Nanobody replacements against integration host factor MihF

The target was integration host factor MihF from Nocardioidaceae.

Target sequence: MTSQLGRVRARAKEEERRRQLLRRARLTEMLVIKALNALAQRGRGRRADVVAGEALRDLIGVEGVGLKEAVRLCRGEVDVAEFKRLSALGCPQSALTSTESDPKRP

Starting nanobody, numbered sequentially along the chain: QVQLVETGGGLVQPGGSLKLSCAASGSISSIPVMGWYRQAPGKQRELVATMFGSGTTFSEDSVKGRFTISRDNAKNTVYLQMNSLKPEDTAVYYCNAREYFNRDDDYWGQGTQVTVSS

Predicted complex (target, then binder):
């Protein structure tokens, strides 16, 4: 009886672990798509780099996705240096551009 | 150190609604990834919903359409609006926070009980 119960609990635990892995994979895929879309908008002359940086930060926000894996998932669209540069543009995009001495705006 | 404070749990009838809040405070250098997990008696803790820094969200299929995660960026606070509650949603709900580049530690709240019972 106890060995039977132990096997049931072990199987339930393994099934839960498998579900968590699948869930993480789906989340990662969604974020990769968002990152690739954002990277494709780079160079459009707006705040596209900030948006790309946010998407890249989201990607490495997934449990188990580190910098090397995140760069690999971006399929050569960025190297490590560019990944780090873009992902550092987060909330300070206005701060990064606030020193611009443009006295007039359209 | 980061502290997470959950509020909003309680007892509610099936079909009812609750709104959970989780405020993150302490030494947070950026908007962390924040999310909600739940653990029912005898079950493993499972992901319910995640809010990423960009505003991108993710919800478990079992709660999609019924639960909505949202955020107040100025307060590092996330919310979980739970509608159409079912007895199966009964669990302790935990808030989780993770920083982007310093991934050594997850931060967890103490949890808030949600009980859906007629």
């Amino acid at each position: 009886m106890t060995s039977q119960l132990g096997r049931v609990r072990a199987r339930a635990k393994e099934e839960e672990r498998r579900r968590q892995l699948l869930r993480r994979a789906r989340l990662t895929e969604m974020l990769v798509i968002k990152a690739l879309n954002a990277l494709a908008q780079r160079g459009r002359g707006r705040r596209a780099d900030v948006v790309a940086g946010e998407a890249l930060r989201d990607l490495i926000g997934v449990e188990g996705v580190g910098l090397k894996e995140a760069v690999r998932l971006c399929r050569g669209e960025v190297d490590v240096a560019e990944f780090k540069r873009l992902s550092a543009l987060g909330c300070p995009q206005s701060a990064l551009t606030s020193t611009e001495s443009d006295p007039k705006r359209p | 150190q980061v502290q997470l404070v959950e509020t909003g749990g309680g007892l509610v009838q099936p079909g009812g609604s609750l709104k959970l809040s989780c405020a993150a405070s302490g030494s947070i250098s950026s908007i962390p990834v924040m999310g909600w997990y739940r653990q029912a008696p005898g079950k493993q803790r499972e992901l319910v919903a995640t809010m990423f820094g960009s505003g991108t969200t993710f919800s478990e299929d079992s709660v999609k359409g019924r639960f909505t995660i949202s955020r107040d960026n100025a307060k590092n606070t996330v919310y979980l609006q739970m509608n159409s509650l079912k007895p199966e949603d009964t669990a302790v709900y935990y808030c989780n926070a993770r920083e982007y580049f310093n991934r050594d530690d997850d931060y967890w709240g103490q949890g808030t009980q949600v009980t859906v019972s007629s």

All structures, and every gain, loss or unchanged result below, were computed rather than measured.

Candidate 1 carried T57L in CDR2, and predicted binding stayed about the same. The binder's Thr57 had no steady contact with the target, and leucine only grazed target Met30. The added hydrophobic surface probably found too little to rest against. The starting design remained the incumbent.

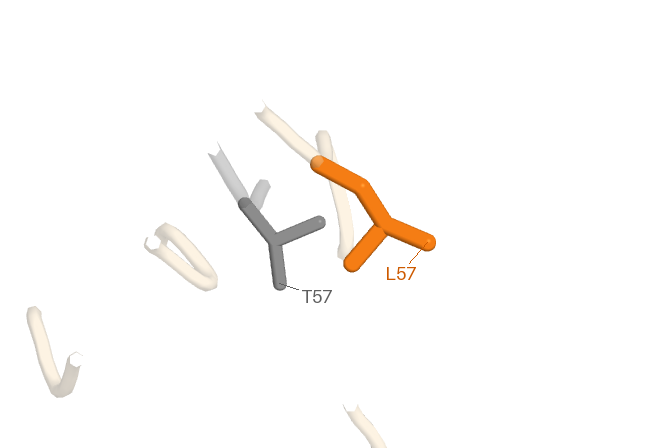
T57L is shown with the old side chain in gray and the new one in orange, with no target residue (blue in the close-ups) near enough to be drawn. Only one of the repeated predictions is pictured each time, with dashes for its possible hydrogen bonds; only those that persist from model to model count as bonds in the text.

Candidate 2 introduced G53I in CDR2. Computed binding went down sharply, and glycine was kept. Gly53 had lain lightly against target Asp58, whereas the isoleucine variant could not be placed reliably on the target. Isoleucine branches right next to the backbone, a shape that may have been awkward at this point in the loop.

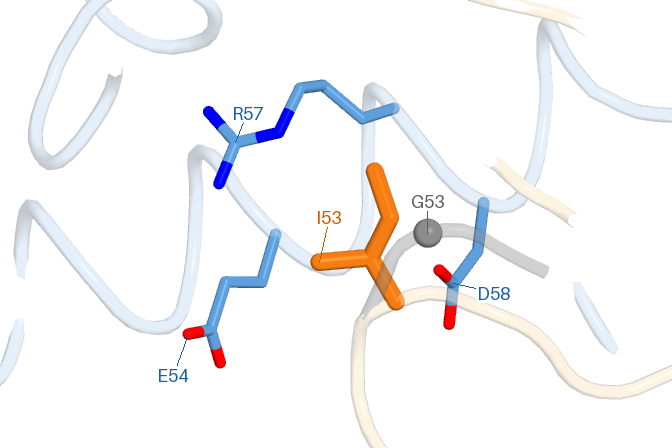
G53I is shown with target Glu54, Arg57 and Asp58.

Candidate 3 combined F52V in CDR2 with R103K in CDR3, and the predicted effect was strongly negative. The binder's Phe52 had covered target Leu27, Leu31, Asp58, Gly61 and Val62, while its Arg103 only brushed target Ile60 and Val62 through Gly64. No dependable model of the new complex emerged. Valine was probably too small to cover the largely nonpolar patch under the ring, although the lysine could have contributed. Neither replacement was retained.

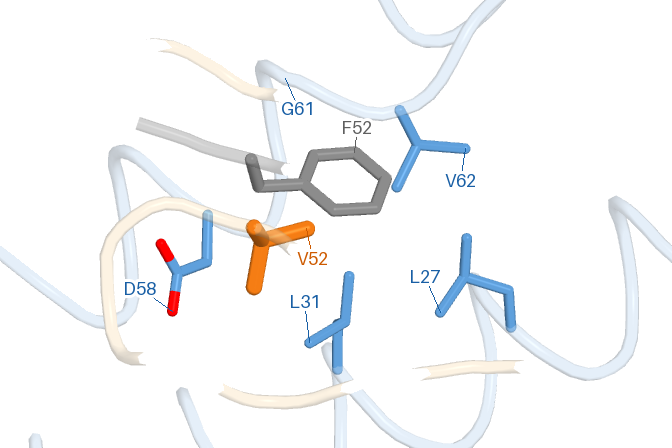
F52V is shown with target Leu27, Leu31, Asp58, Gly61 and Val62.

Candidate 4 made two CDR3 replacements, R98L and Y100L. Predicted binding was much weaker, so the incumbent stood. Arg98 had hydrogen-bonded to the backbone of target Gly61 and leaned on Glu63, and the binder's Tyr100 had rested against target Arg57 and Ile60. The variant's position on the target was uncertain. A leucine side chain offers neither arginine's hydrogen bonds nor its charge, which was a plausible cost, but the two replacements could not be separated.

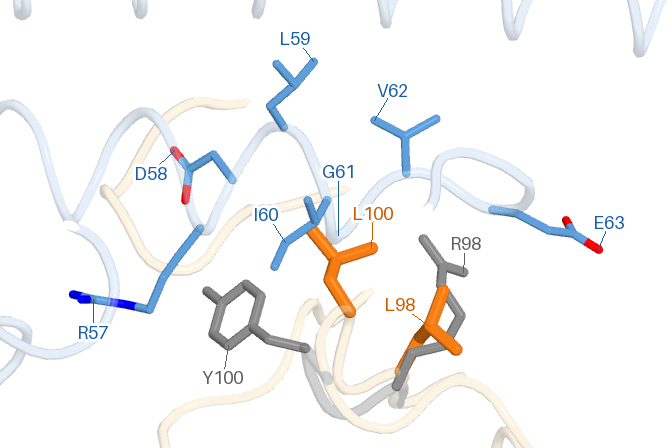
R98L and Y100L are laid onto the earlier design's pose, beside the target stretch from Arg57 to Glu63.

Candidate 5 paired F52L with F58W, both in CDR2, and computed binding went down. In the incumbent, both phenylalanines met target Leu27, with Phe52 extending over Leu31 and its neighbours. The variant gave no trustworthy contacts to compare. Since both new residues were hydrophobic, the loss suggested that shape mattered on this patch too. The pair was discarded.

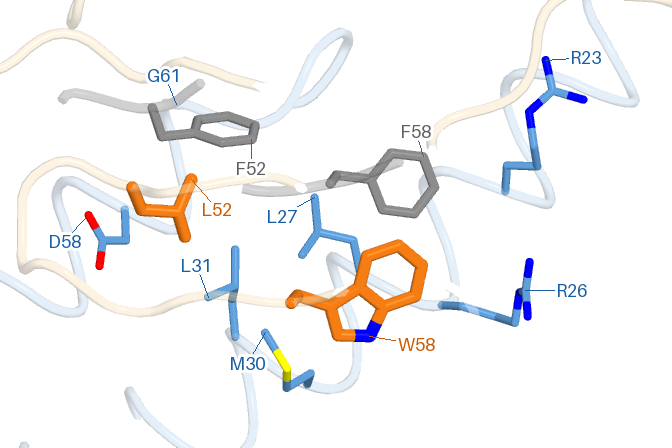
F52L and F58W are shown with target residues including Arg23, Leu27, Met30 and Leu31.

Candidate 6 carried F52S and S54N in CDR2. The predicted effect was large and negative, and both were dropped. Phe52 had supplied broad packing, and the binder's Ser54 had hydrogen-bonded to target Asp58 through both backbone and side chain. No convincing bound arrangement was found for the variant. A small polar serine would probably leave the target's leucines uncovered, and the longer asparagine may have disturbed the bonds to Asp58.

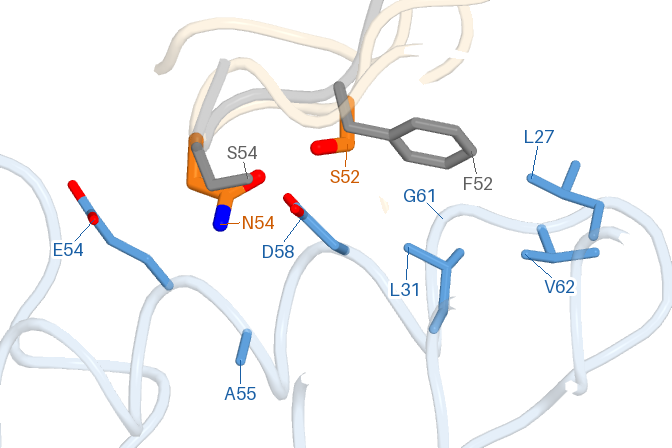
F52S and S54N are laid onto the earlier design's pose, with target residues including Leu27, Leu31, Asp58 and Val62.

Candidate 7 combined G53Y in CDR2 with Y100G in CDR3, and predicted binding was stronger. Where glycine had hardly reached the target, Tyr53 lay against target Glu54, Arg57, Gly90 and Pro92. It hydrogen-bonded to the backbones of target Gly90 and Cys91, and its own backbone bonded to Asp58. The binder's Gly100 gave up the old tyrosine's packing and kept only a faint contact with target Ile60.

The binder also shifted, gaining a hydrogen bond from its Thr56 to target Lys34 and a contact between its Arg103 and target Gly64. The new tyrosine, a flat ring with a polar tip, offered a likely explanation, but removing bulk at position 100 may also have helped the binder settle. Both replacements went forward in the new incumbent.

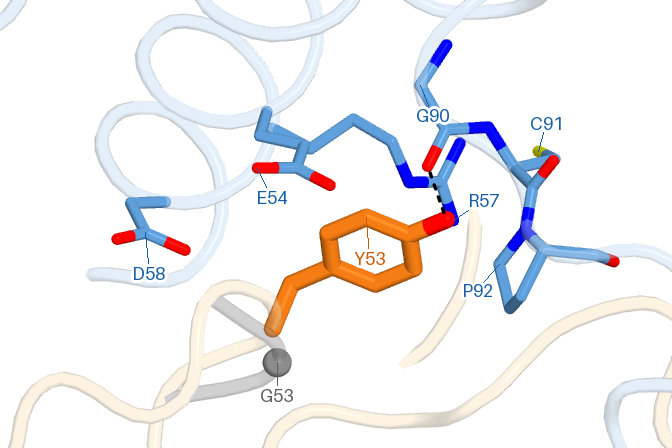
G53Y is shown with target Glu54, Arg57, Asp58, Gly90, Cys91 and Pro92.

Candidate 8 introduced Y53D. Computed binding went down steeply, and tyrosine stayed. The replacement removed the ring that had spanned target Glu54, Arg57 and the Gly90 loop, and the complex could no longer be modelled with confidence. Aspartate was probably too short to take over, and its charge may have been repelled by target Glu54 and Asp58.

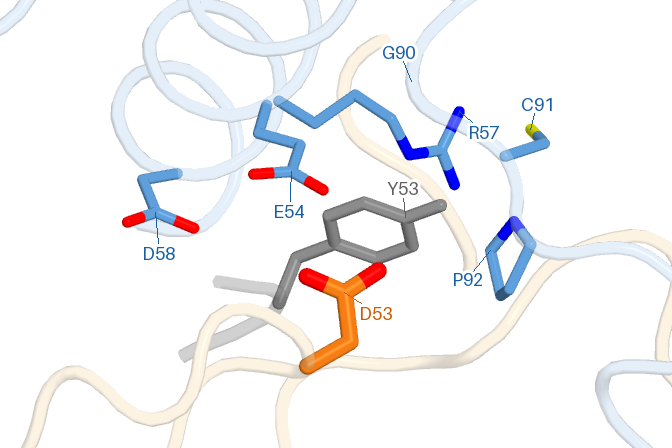
Y53D is laid onto the earlier design's pose, with target Glu54, Arg57, Asp58 and Gly90 through Pro92.

Candidate 9 carried Y53E, and predicted binding was far weaker than the incumbent's. Tyrosine's packing and hydrogen bonds gave way to an unresolved placement. The extra methylene of glutamate brought no rescue, even with target Arg57 nearby as a possible partner, which suggested that an acid was a poor substitute for the ring here. The incumbent was unchanged.

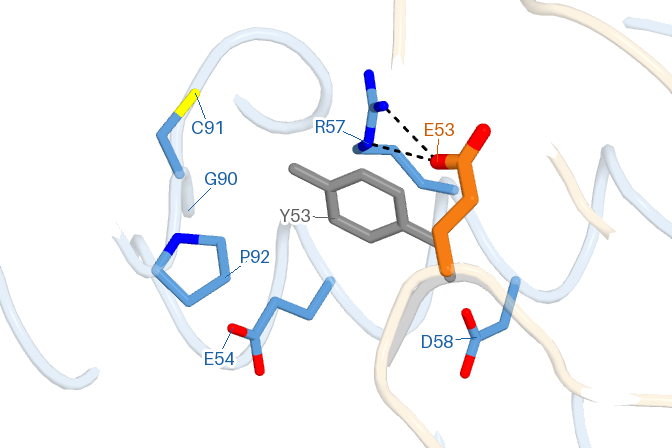
Y53E is shown with target Glu54, Arg57, Asp58 and Gly90 through Pro92.

Candidate 10 joined T56P in CDR2 with G100N in CDR3. The predicted effect was strongly negative, and neither was adopted. Thr56 had hydrogen-bonded to target Lys34, and the binder's Gly100 had just skimmed target Ile60. The new contacts could not be established. Proline lacks threonine's hydroxyl and constrains the backbone, while asparagine needs more room than glycine, so either could have upset the fit.

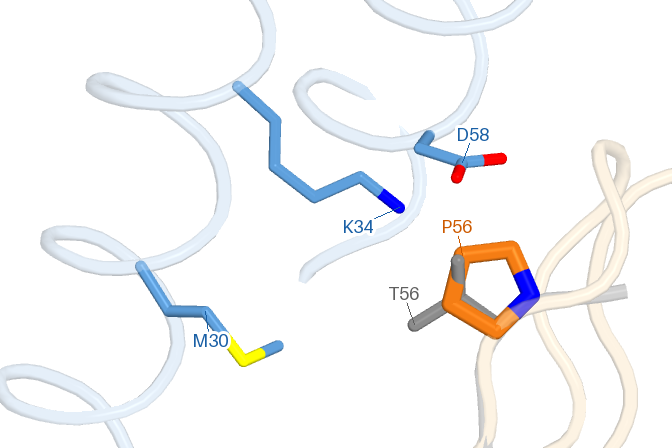
T56P is laid onto the earlier design's pose, with target Met30, Lys34 and Asp58.

Candidate 11 carried I28V in CDR1 and Y53W in CDR2, and predicted binding was weaker. Binder position 28 made no lasting contact before or after. Trp53 still met target Arg57, rested on Cys91 and kept the backbone bond to Asp58. It lost tyrosine's packing against target Glu54, Gly90 and Pro92, along with the hydrogen bonds to that loop. The binder shifted, and its Arg103 came off target Gly64. A larger ring without the hydroxyl seemed to fit less well, though an indirect effect of I28V remained possible. Both were set aside.

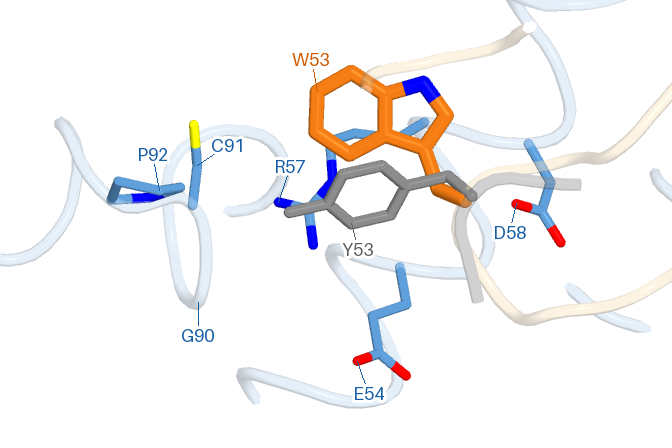
Y53W is shown with target Glu54, Arg57, Asp58, Gly90, Cys91 and Pro92.

Candidate 12 paired G26Q in CDR1 with F58Q in CDR2. Computed binding went down by a wide margin, leaving the incumbent in place. Neither residue at binder position 26 engaged the target steadily. The binder's Phe58 had lain against target Arg23 and Leu27, whereas Gln58 reached only Leu27. As the binder moved, its Thr56 lost the bond to target Lys34, its Glu60 stopped packing against target Arg23, and its Asp61 traded a salt bridge with target Arg26 for one with Arg23. The ring may therefore have helped set the binder's orientation, although F58Q was not tested alone.

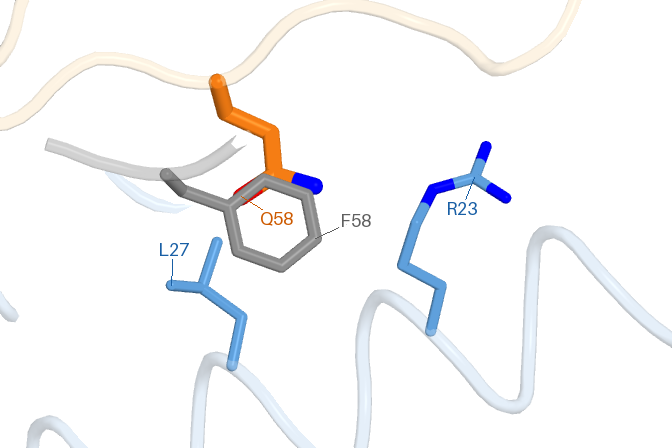
F58Q is shown with target Arg23 and Leu27.

Candidate 13 combined S54K in CDR2 with F101L in CDR3, and predicted binding was much weaker. Ser54 had bonded to target Asp58, and the binder's Phe101 had nestled among target Ile60, Leu67, Phe83, Lys84 and Ser87. The variant had no well-defined bound position. Despite its complementary charge, lysine may have been too long to replace serine's close hydrogen bond, and leucine may have underfilled the ring's site. Neither went forward.

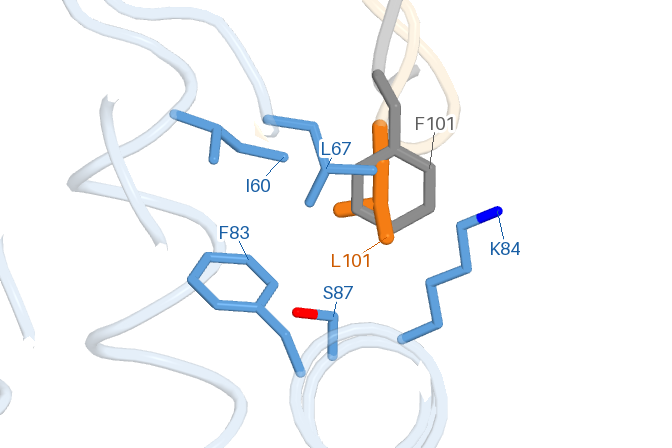
F101L is shown with target Ile60, Leu67, Phe83, Lys84 and Ser87.

Candidate 14 brought together F52L and Y53W in CDR2. The predicted effect was heavily negative, and the incumbent was kept. Phe52 had covered target Leu27, Leu31, Asp58 and Val62, while the adjacent Tyr53 reached the target's Gly90 loop. No reliable geometry was obtained for their replacements. Each had already appeared in an unfavorable pair, and shrinking one side chain while enlarging its neighbour probably spoiled the loop's match to the surface.

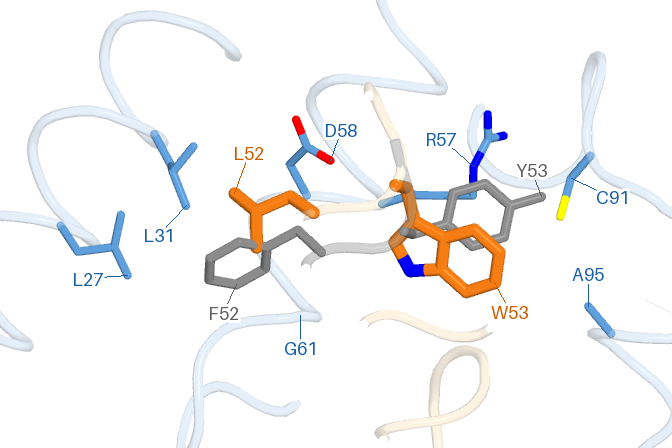
F52L and Y53W are shown with target residues including Leu27, Leu31, Arg57, Asp58 and Cys91.

Candidate 15 introduced P32N in CDR1, and computed binding went up. Pro32 had made no stable contact, but Asn32 hydrogen-bonded to target Arg57 and rested on Ile60. The binder shifted, allowing its Ile31 backbone to bond to target Arg57 and its Phe101 to form a backbone-to-backbone hydrogen bond with target Leu67. The salt bridge from binder Asp61 to target Arg26 was lost. The gain belonged to this single replacement, and probably arose from both the new amide and a loop freed of proline's constraint. This became the incumbent.

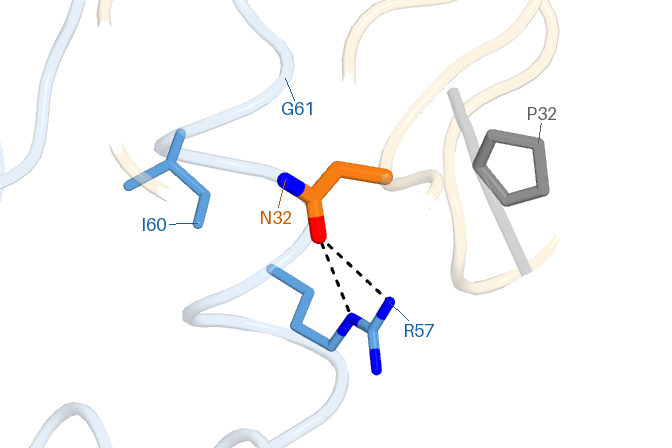
P32N is shown with the old binder laid onto the new pose, beside target Arg57, Ile60 and Gly61.

Candidate 16 carried V33A in CDR1 and F101Y in CDR3. The predicted effect was positive, and both were kept. Ala33 sat against target Gly61, as valine had. The binder's Tyr101 preserved the packing against target Ile60, Leu67, Phe83 and Lys84 and the backbone bond with Leu67, while the contact with Ser87 became a hydrogen bond. Elsewhere, binder Asn32 gained packing against target Arg57, and binder Arg98 settled onto target Gly61 and bonded to the Val62 backbone. The hydroxyl plausibly suited the polar edge of the ring's site, and alanine may have allowed a closer approach, but their shares were unknown.

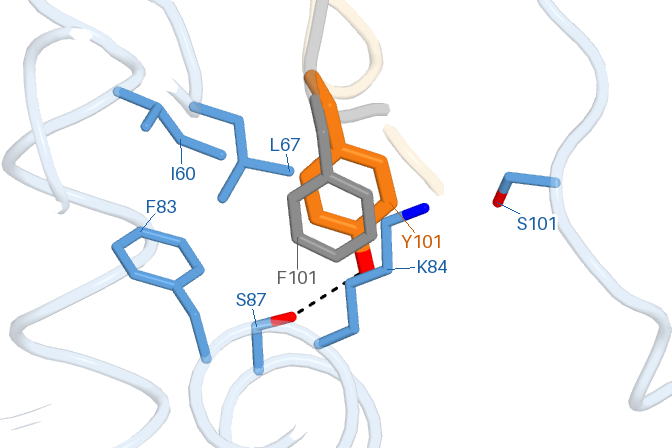
F101Y is shown with target Ile60, Leu67, Phe83, Lys84, Ser87 and Ser101.

Candidate 16 was the best design overall, carrying P32N, V33A, G53Y, Y100G and F101Y. Its predicted binding was far stronger than that of the starting nanobody, and its interface was modelled with confidence.

Final sequence: QVQLVETGGGLVQPGGSLKLSCAASGSISSINAMGWYRQAPGKQRELVATMFYSGTTFSEDSVKGRFTISRDNAKNTVYLQMNSLKPEDTAVYYCNAREGYNRDDDYWGQGTQVTVSS

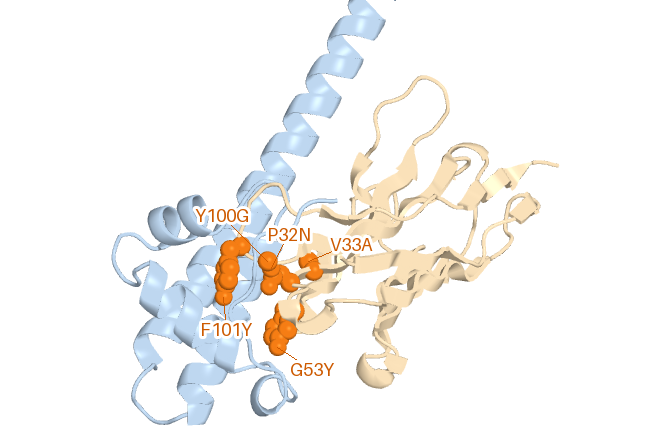
The whole final complex is shown with the target in pale blue, the binder in pale orange and the side chains that differ from the start as orange spheres.

Taken together, the predictions favored aromatic side chains at binder positions 52, 53, 58 and 101. Phe52 and Phe58 covered the patch around target Leu27, and every candidate that altered either fared worse, though always with a second replacement present. Tyrosine was the best residue tried at 53. In the final model it lay against target Glu54 and Arg57 and bonded to Asp58 through its backbone, but its contacts with the Gly90 loop were gone, so those may be dispensable. Tyr101 occupied the site around target Ile60, Leu67 and Phe83 and bonded to Ser87.

Around those rings, the favored design placed hydrogen-bonding side chains: Asn32 toward target Arg57, Ser54 toward target Asp58 and Lys34, Thr56 toward that same lysine, and Arg98 toward the target backbone at Ile60, Val62 and Val65. Small residues at binder positions 33 and 100 accompanied gains without being tested alone. The predictions most directly disfavored isoleucine or an acid at 53. On the less certain evidence of paired replacements, they also argued against tryptophan at 53 or 58, giving up the rings at 52, 58 or 101, longer side chains at 54, proline at 56 and leucine at 98.